An arginine on one helix of this target, a bacterial DUF4911 domain-containing protein, sat among residues from both chains of the starting antibody Fv. Acidic side chains lined the same helix, with a patch of aromatic and aliphatic residues alongside. None of these antibodies was made or assayed, so every structure and binding effect here is a prediction.

Target sequence: MEKTKRFIMSREGIGFFKAILESYEEVALLTVLDGKRGDIQVIFPVCFEETVDGIIADMARFGIAFQEVADV

Starting Fv: VH: QVQLQQSGAELVKPGASVKISCKASGYTLTDYDMNWVKQRPGKGLEWIGQILRVFDFVNYNGKFKGKATLTADKSSSTAYMQFSSLTSEDSAVYFCARPTERSPYAMDYWGQGTTLTVSS VL: DIQMTQTTSSLSASLGDRVSISCRASQDINKRLNWYQQKPDGTVKLLIHYASNLASGVPSRFSGSGFGTDYSLTITNLEQEDIATYFCQQYGYEADTFGAGTKLEIK

Co-folded model of the target and the binder:
Amino acid sequence: MEKTKRFIMSREGIGFFKAILESYEEVALLTVLDGKRGDIQVIFPVCFEETVDGIIADMARFGIAFQEVADV
Amino acid sequence: QVQLQQSGAELVKPGASVKISCKASGYTLTDYDMNWVKQRPGKGLEWIGQILRVFDFVNYNGKFKGKATLTADKSSSTAYMQFSSLTSEDSAVYFCARPTERSPYAMDYWGQGTTLTVSS
Amino acid sequence: DIQMTQTTSSLSASLGDRVSISCRASQDINKRLNWYQQKPDGTVKLLIHYASNLASGVPSRFSGSGFGTDYSLTITNLEQEDIATYFCQQYGYEADTFGAGTKLEIK
């Protein structure tokens, strides 16, 4: 079973998020839905939810501006 | 088997600097984040910060920013924490701790602790 | 910073008992909470991560629960080796913070 989270974030934030996600071998897939708006989607197995949530916490601690938006 | 071996006890004077080491064995140092924790008697535990497995990224507790510096040396499999401008408030036991593979903040393996005493 | 309160500083129980240790956060921490055991010799062991996930090698008589601001660690069939101090830890905000600890004694 997979979960999806969707965010609006800066290009710098996308780069940081991608770098951290990639350090956790295949824990999630990041897809850029609209690069001009910073609209991204992160897809991950439910068993990696704790890991992905921890990386989101890293984003906040580094002061990266982002907003989680509703997933449809 | 995973083991974190910390450097020995330190006795230093106020104003000095100290560098505490944490040698990792049983895994590749750069595959996991490394955390540092302070424990004073009767004061509980304080998180100092972490150096992420992506070495360009270090999170500090704001209370310790500018006081502590976290680094790691892949070739020696050793993480370091350096303190500057020591005061008696820095006297404590300091731990390095490694997270689990799936939980970046759940510290699964801890070093034995390093006692730092700052005495005038 | 988020304050973590463990209202019980010391707890005394008998072998075989069931005990619960409480931890309350000053704001919603969204299950970003771990439990640790510190033995009298100072060694630290992770028990529970992400509020309710049992860490590898930890007996199933340990369990964690909670959401929002209120969390607990439950130990069933209390054994002599459970003499320790138990700390909760929240993470993922400005800084990790720990509860002051609950010391468990076996009478």
């Amino acid at each position: 079973m997979e979960k999806t989270k969707r965010f609006i974030m800066s290009r710098e934030g996308i780069g940081f998020f991608k770098a951290i996600l990639e350090s956790y071998e295949e824990v999630a897939l990041l897809t850029v839905l609209d690069g001009k708006r910073g609209d991204i989607q992160v897809i991950f197995p439910v068993c990696f939810e704790e890991t992905v949530d921890g990386i989101i916490a890293d984003m906040a601690r580094f002061g990266i501006a982002f907003q989680e938006v509703a997933d449809v | 088997q995973v083991q974190l071996q910390q450097s020995g006890a330190e006795l230093v004077k106020p104003g000095a600097s100290v560098k505490i080491s944490c040698k990792a064995s049983g895994y590749t140092l750069t595959d996991y984040d490394m955390n540092w924790v302070k424990q004073r008697p009767g004061k509980g535990l304080e998180w100092i910060g972490q150096i992420l497995r992506v070495f360009d990224f270090v999170n500090y507790n704001g209370k310790f920013k500018g006081k502590a510096t976290l680094t790691a040396d892949k070739s020696s499999s050793t993480a370091y924490m350096q303190f500057s401008s020591l005061t008696s408030e820095d006297s404590a036991v300091y731990f390095c701790a490694r997270p689990t593979e799936r939980s970046p903040y759940a510290m699964d393996y801890w070093g034995q602790g390093t006692t730092l005493t700052v005495s005038s | 910073d988020i304050q973590m309160t463990q209202t019980t500083s010391s707890l005394s129980a008998s072998l075989g008992d069931r005990v619960s240790i409480s931890c309350r956060a000053s704001q919603d921490i969204n299950k970003r909470l771990n439990w640790y055991q510190q033995k009298p010799d100072g060694t630290v062991k992770l028990l529970i991560h992400y509020a309710s996930n049992l860490a590898s090698g930890v007996p199933s008589r340990f369990s964690g629960s909670g959401f929002g601001t209120d969390y607990s660690l439950t130990i069933t069939n209390l054994e002599q080796e459970d003499i320790a101090t138990y700390f909760c830890q929240q993470y993922g905000y400005e800084a990790d913070t720990f509860g002051a600890g609950t010391k468990l004694e076996i009478k």

H: and L: mark the antibody's heavy and light chains, and residues without a prefix belong to the target. Numbering is sequential along each chain and follows no antibody scheme.

That arginine was R61, and its acidic neighbors were E50, D53 and D58. Each design was built from, and compared with, the best one so far, called the working design.

## Design 1

H:N59Y, H:R102D, H:S103Y and L:D96Q came first. H:N59 in CDR-H2 had rested against R61 and F62. In CDR-H3, H:R102 had touched F48 and hydrogen-bonded through its backbone to T51, while H:S103 bonded to E50. L:D96 in CDR-L3 had formed a salt bridge with R61.

The calculation disfavored the set, and the model could not place it reliably. Removing a salt bridge and adding acid near E50 were both plausible costs.

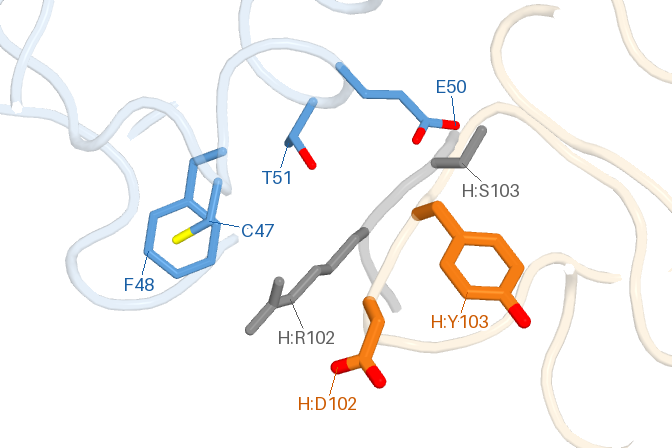
H:R102D and H:S103Y near C47, F48, E50 and T51, with old side chains gray, new ones orange and target residues blue. Each close-up shows one of several predicted models, with close polar atoms joined by dashes; some don't hold up in repeat predictions, and the text doesn't count them.

## Design 2

L:H49N changed a framework residue hydrogen-bonded to E50, L:Y91W enlarged a CDR-L3 residue that grazed E50 and R61, and L:D96Y replaced R61's salt-bridge partner.

This was expected to be a weaker binder. L:N49 still bonded to E50, and L:W91 lay against E50, D53 and G54, its backbone bonding to R61. L:Y96 touched R61 but could not pair with its charge, which may have outweighed the added packing.

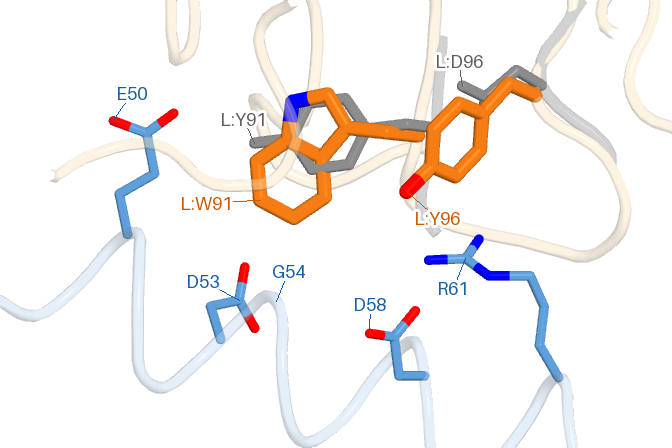
L:Y91W and L:D96Y with E50, D53, G54, D58 and R61.

## Design 3

H:N59W, L:G92Y and L:E94W put large aromatics around R61. H:N59 had contacted R61 and F62, while in CDR-L3, L:G92 had brushed A57 and R61, and L:E94 just R61.

By the model, this design was far less likely to bind, and its placement was uncertain. Crowding around the arginine was a possible cause.

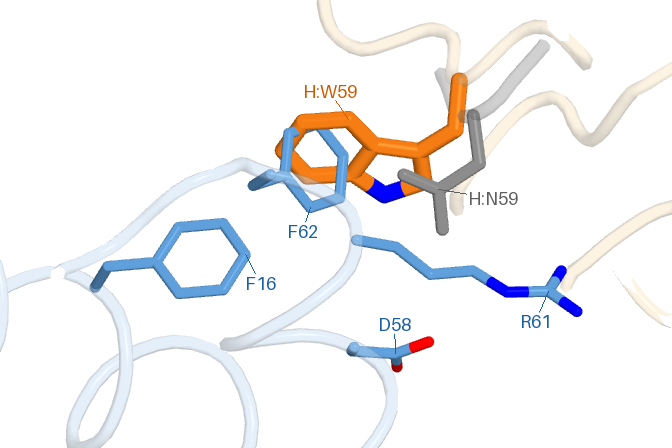
H:N59W laid onto the earlier design's pose, beside F16, D58, R61 and F62.

## Design 4

This design combined H:F55Y, H:E101K and H:Y105H. H:F55 in CDR-H2 had made no steady contact. In CDR-H3, H:E101 had grazed Y24, and H:Y105 had covered G54, A57, D58 and R61, hydrogen-bonding to D58.

The calculation favored the trio, which became the working design. H:H105 kept the D58 bond and added bonds to R61 and the G54 backbone, while H:Y55 and H:K101 only brushed A19 and Y24. Nearby, H:R53 and H:P104 gained contacts with Y24. Histidine's compact polar ring may have suited the helix, and lysine the acidic surface, but neither was tried alone.

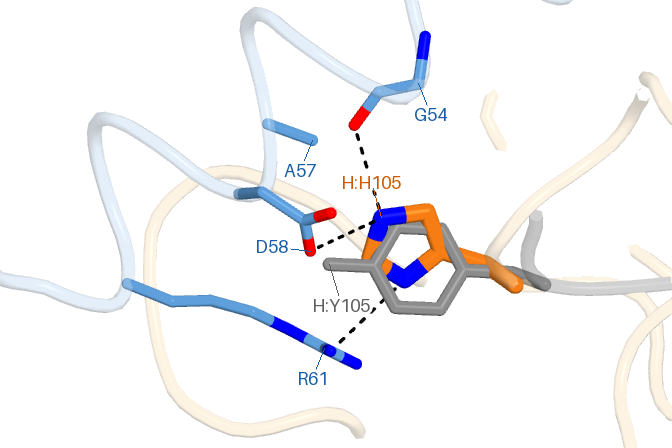
H:Y105H with G54, A57, D58 and R61.

## Design 5

L:R32Y replaced the CDR-L1 arginine that lay against D53 and formed a salt bridge with it.

A much weaker binder was predicted, with no dependable pose. Either the lost charge or the poor fit of a rigid ring could have been responsible.

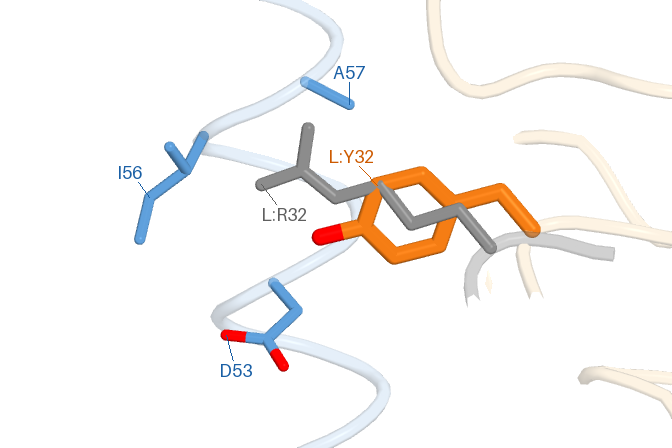
L:R32Y beside D53, I56 and A57.

## Design 6

L:Y50K exchanged a CDR-L2 ring resting on E50 and D53 for a positive charge.

The model rated it less likely to bind. L:K50 formed a salt bridge with E49 and still touched E50, but no longer reached D53, against which L:R32 also stopped packing. Covering D53 apparently mattered more than an extra charge pair.

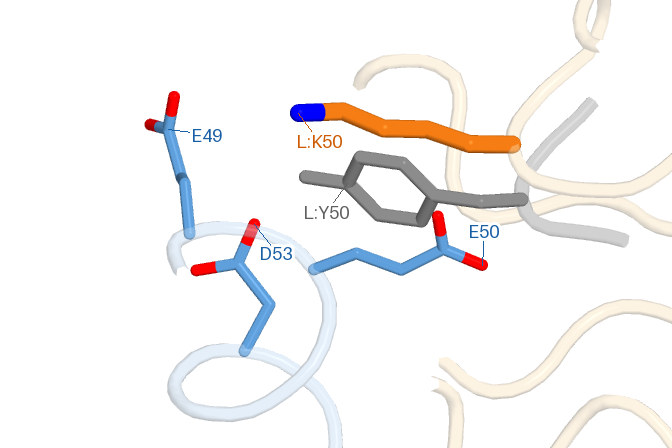
L:Y50K with E49, E50 and D53.

## Design 7

L:Y50K returned, again removing the ring over E50 and D53, this time with H:N35D and L:G92H. H:N35 in CDR-H1 had been in faint contact with R61, and L:G92 with A57, A60 and R61.

The combination was strongly disfavored by the calculation and could not be docked with confidence. As in design 3, a large side chain at L:92 might have lacked room, though it was never tried separately.

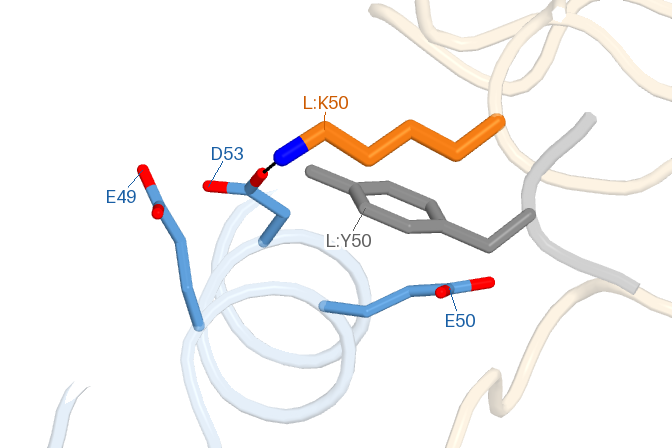
L:Y50K near E49, E50 and D53.

## Design 8

L:Y91W was tried alone. The tyrosine had only skimmed G54, A57 and R61.

This was expected to be a stronger binder and became the working design. L:W91 spread over E50, D53 and G54, and its backbone bonded to R61. L:Y50 shifted from packing against D53 to hydrogen-bonding with it, and H:N59 gained a bond to the D58 backbone. Glycine leaves a hollow on a helix, which the broad indole probably filled. In hindsight, L:H49N or L:D96Y was the likelier cost in design 2.

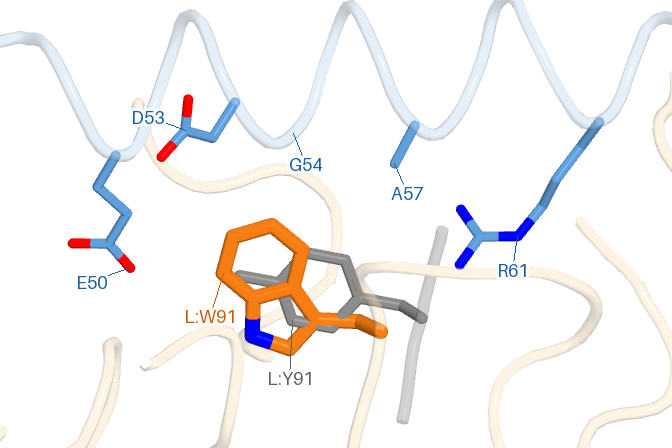
L:Y91W with E50, D53, G54, A57 and R61.

## Design 9

H:R102T, H:S103A, L:R32T and L:E94G all shortened side chains. H:R102 had contacted E25, F48 and T51, and H:S103 had bonded to E50. L:R32 had paired with D53 while sitting near the like-charged K5, and the L:E94 backbone had bonded to R61.

Predicted binding was about the same, so the working design stayed. The backbone bonds to T51 and R61 survived, H:A103 still touched E50, and H:Q50 gained a bond to R61. L:T32 hardly reached D53, suggesting that ring bulk, more than lost charge, had hurt design 5, although the other changes could have compensated.

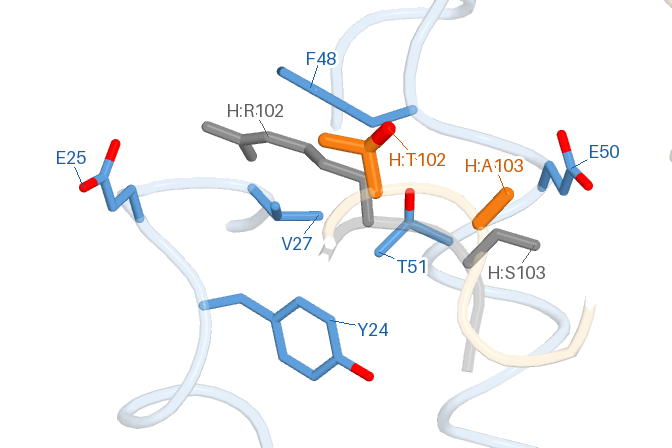
H:R102T and H:S103A with Y24, E25, V27, F48, E50 and T51.

## Design 10

H:F57L changed the CDR-H2 ring lying against F16 and F62.

The calculation had no real preference, and phenylalanine was retained. Leucine reached both target rings, so a nonpolar side chain seemed sufficient.

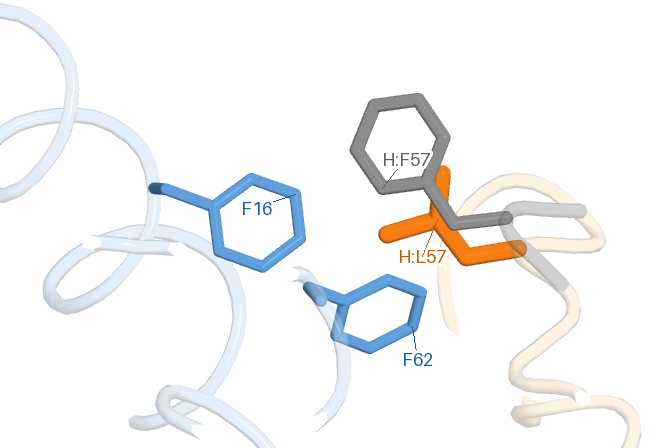
H:F57L with F16 and F62.

## Design 11

H:V58I lengthened a CDR-H2 residue at the fringe of F62.

The model found it about as likely to bind, and it was not kept. Isoleucine remained just as peripheral.

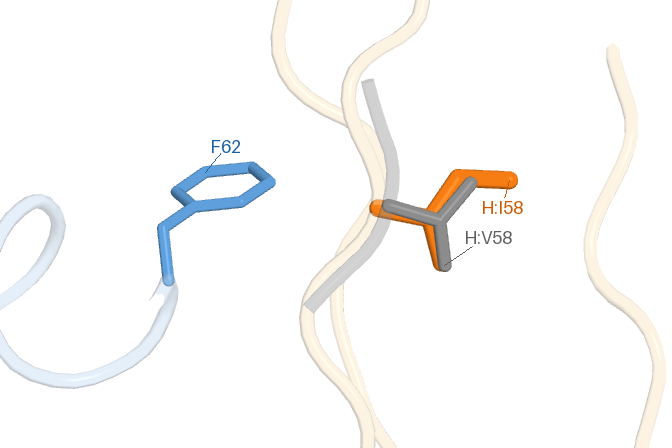
H:V58I near F62.

## Design 12

H:D33N removed a CDR-H1 acid close to D58, while H:R102Y, H:S103A and H:P104I rebuilt the tip of CDR-H3. H:R102 had contacted E25, F48 and T51, H:S103 had bonded to E50, and H:P104 had touched Y24 and G54.

By the model, this design was more likely to bind, and it became the working design. H:Y102 nestled among Y24, V27 and F48, keeping the backbone bond to T51. H:I104 extended to I55, H:A103 stayed against E50, and H:Y55 settled onto A19. Fuller nonpolar packing and relief of repulsion at D58 could both have helped, but their shares were not separated.

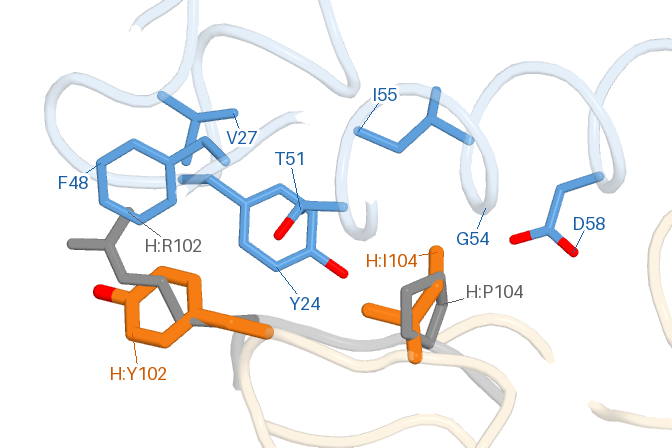
H:R102Y and H:P104I with Y24, V27, F48, T51, G54, I55 and D58.

## Design 13

H:N59M replaced an amide that touched R61 and F62 and bonded to the backbones of D58 and F62.

It was expected to be neither stronger nor weaker, so asparagine stayed. Methionine lay along D58, R61 and F62, apparently trading hydrogen bonds for comparable packing.

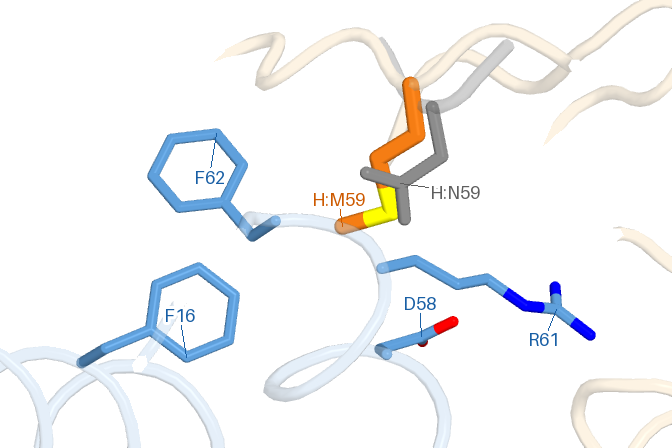
H:N59M with F16, D58, R61 and F62.

## Design 14

H:L52E and H:R53M in CDR-H2 came with L:R32K. H:L52 had leaned on D58, H:R53 had bonded to S23 and touched Y24, and L:R32 had paired with D53.

The calculation disfavored this design. Neither new heavy-chain residue held a steady contact, and L:K32 touched D53 without a salt bridge. Since threonine had been tolerated at L:32, the CDR-H2 changes, including an acid near D58, were the likelier cause.

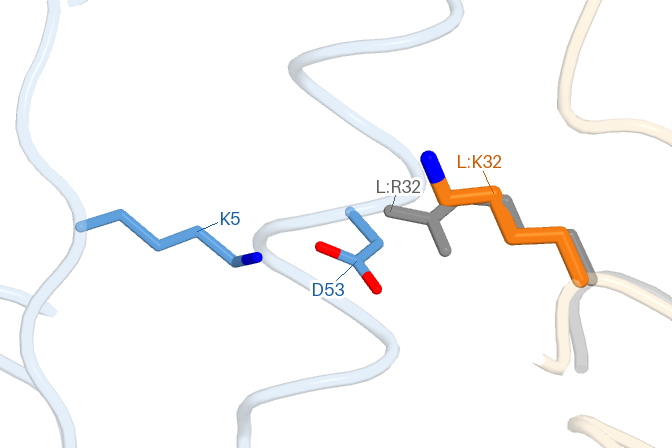
L:R32K with K5 and D53.

## Design 15

H:V58I was repeated in the newer working design, where valine still only grazed F62.

Predicted binding was essentially unchanged, and valine stayed. The extra carbon again found nothing new to touch.

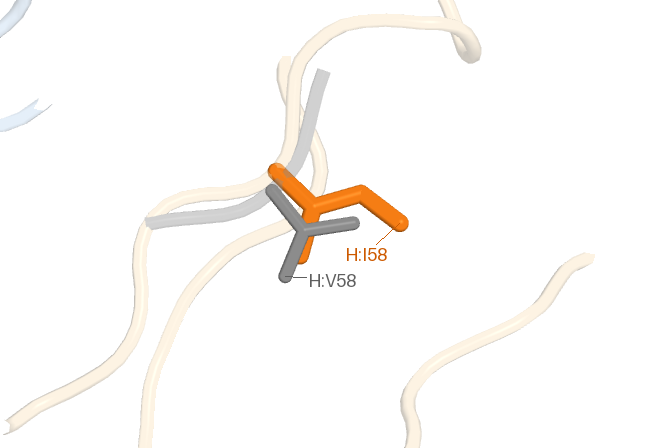
H:V58I, with no target residue close enough to draw.

## Design 16

L:E94G removed the side chain from a residue whose backbone bonded to R61.

The model judged it about equally likely to bind, and it was not adopted. Glycine made the same bond, so the glutamate side chain seemed dispensable.

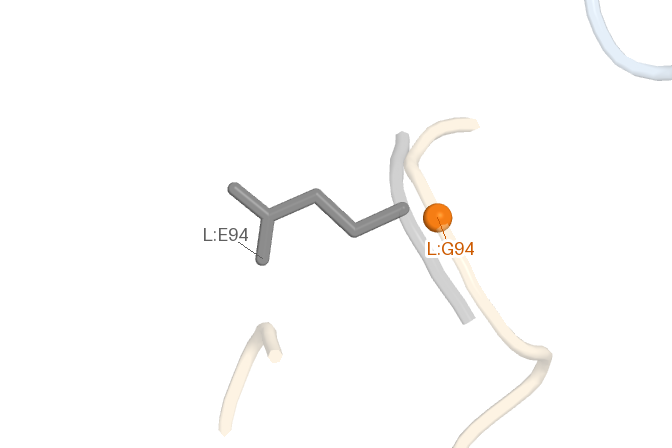
L:E94G, with no target residue near enough to show.

## The resulting antibody

The best overall was design 12, which carried H:D33N, H:F55Y, H:E101K, H:R102Y, H:S103A, H:P104I, H:Y105H and L:Y91W. It was expected to be a far stronger binder than the start, and its interface was modelled with confidence.

Final Fv: VH: QVQLQQSGAELVKPGASVKISCKASGYTLTDYNMNWVKQRPGKGLEWIGQILRVYDFVNYNGKFKGKATLTADKSSSTAYMQFSSLTSEDSAVYFCARPTKYAIHAMDYWGQGTTLTVSS VL: DIQMTQTTSSLSASLGDRVSISCRASQDINKRLNWYQQKPDGTVKLLIHYASNLASGVPSRFSGSGFGTDYSLTITNLEQEDIATYFCQQWGYEADTFGAGTKLEIK

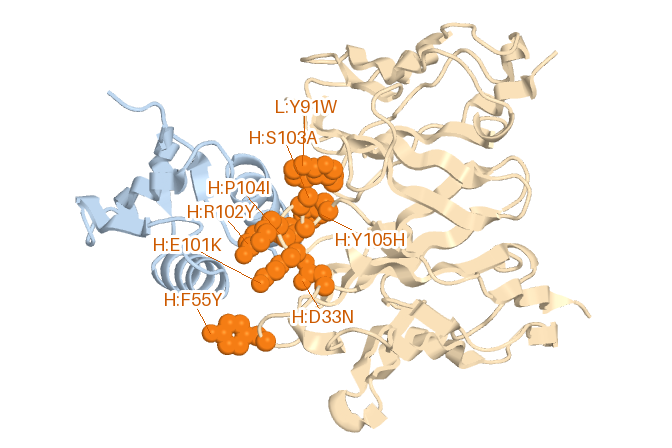
The final complex, with the target pale blue, the binder pale orange and side chains that differ from the start as orange spheres.

## What the target wanted

Along the helix, the predictions favored a broad ring over G54: tryptophan at L:91 was the only gain traced to a single mutation. The best design held R61 with an acid at L:96, packing from H:W47 and backbone bonds from CDR-L3. It met E50, D53 and D58 with hydrogen-bonding rings at L:H49, L:Y50 and H:H105, plus the L:R32 salt bridge.

Beside the helix, the favored combination put an aromatic at H:102 against Y24, V27 and F48, and a branched aliphatic at H:104 against I55. H:R53 bonded to S23, and either phenylalanine or leucine at H:57 served for F16 and F62.

The calculation argued against tyrosine at L:32 and lysine at L:50. Less certainly, because these came only in combinations, it disfavored losing the L:96 acid, crowding R61 with large rings at H:59 or L:92, and adding acids near the target's own.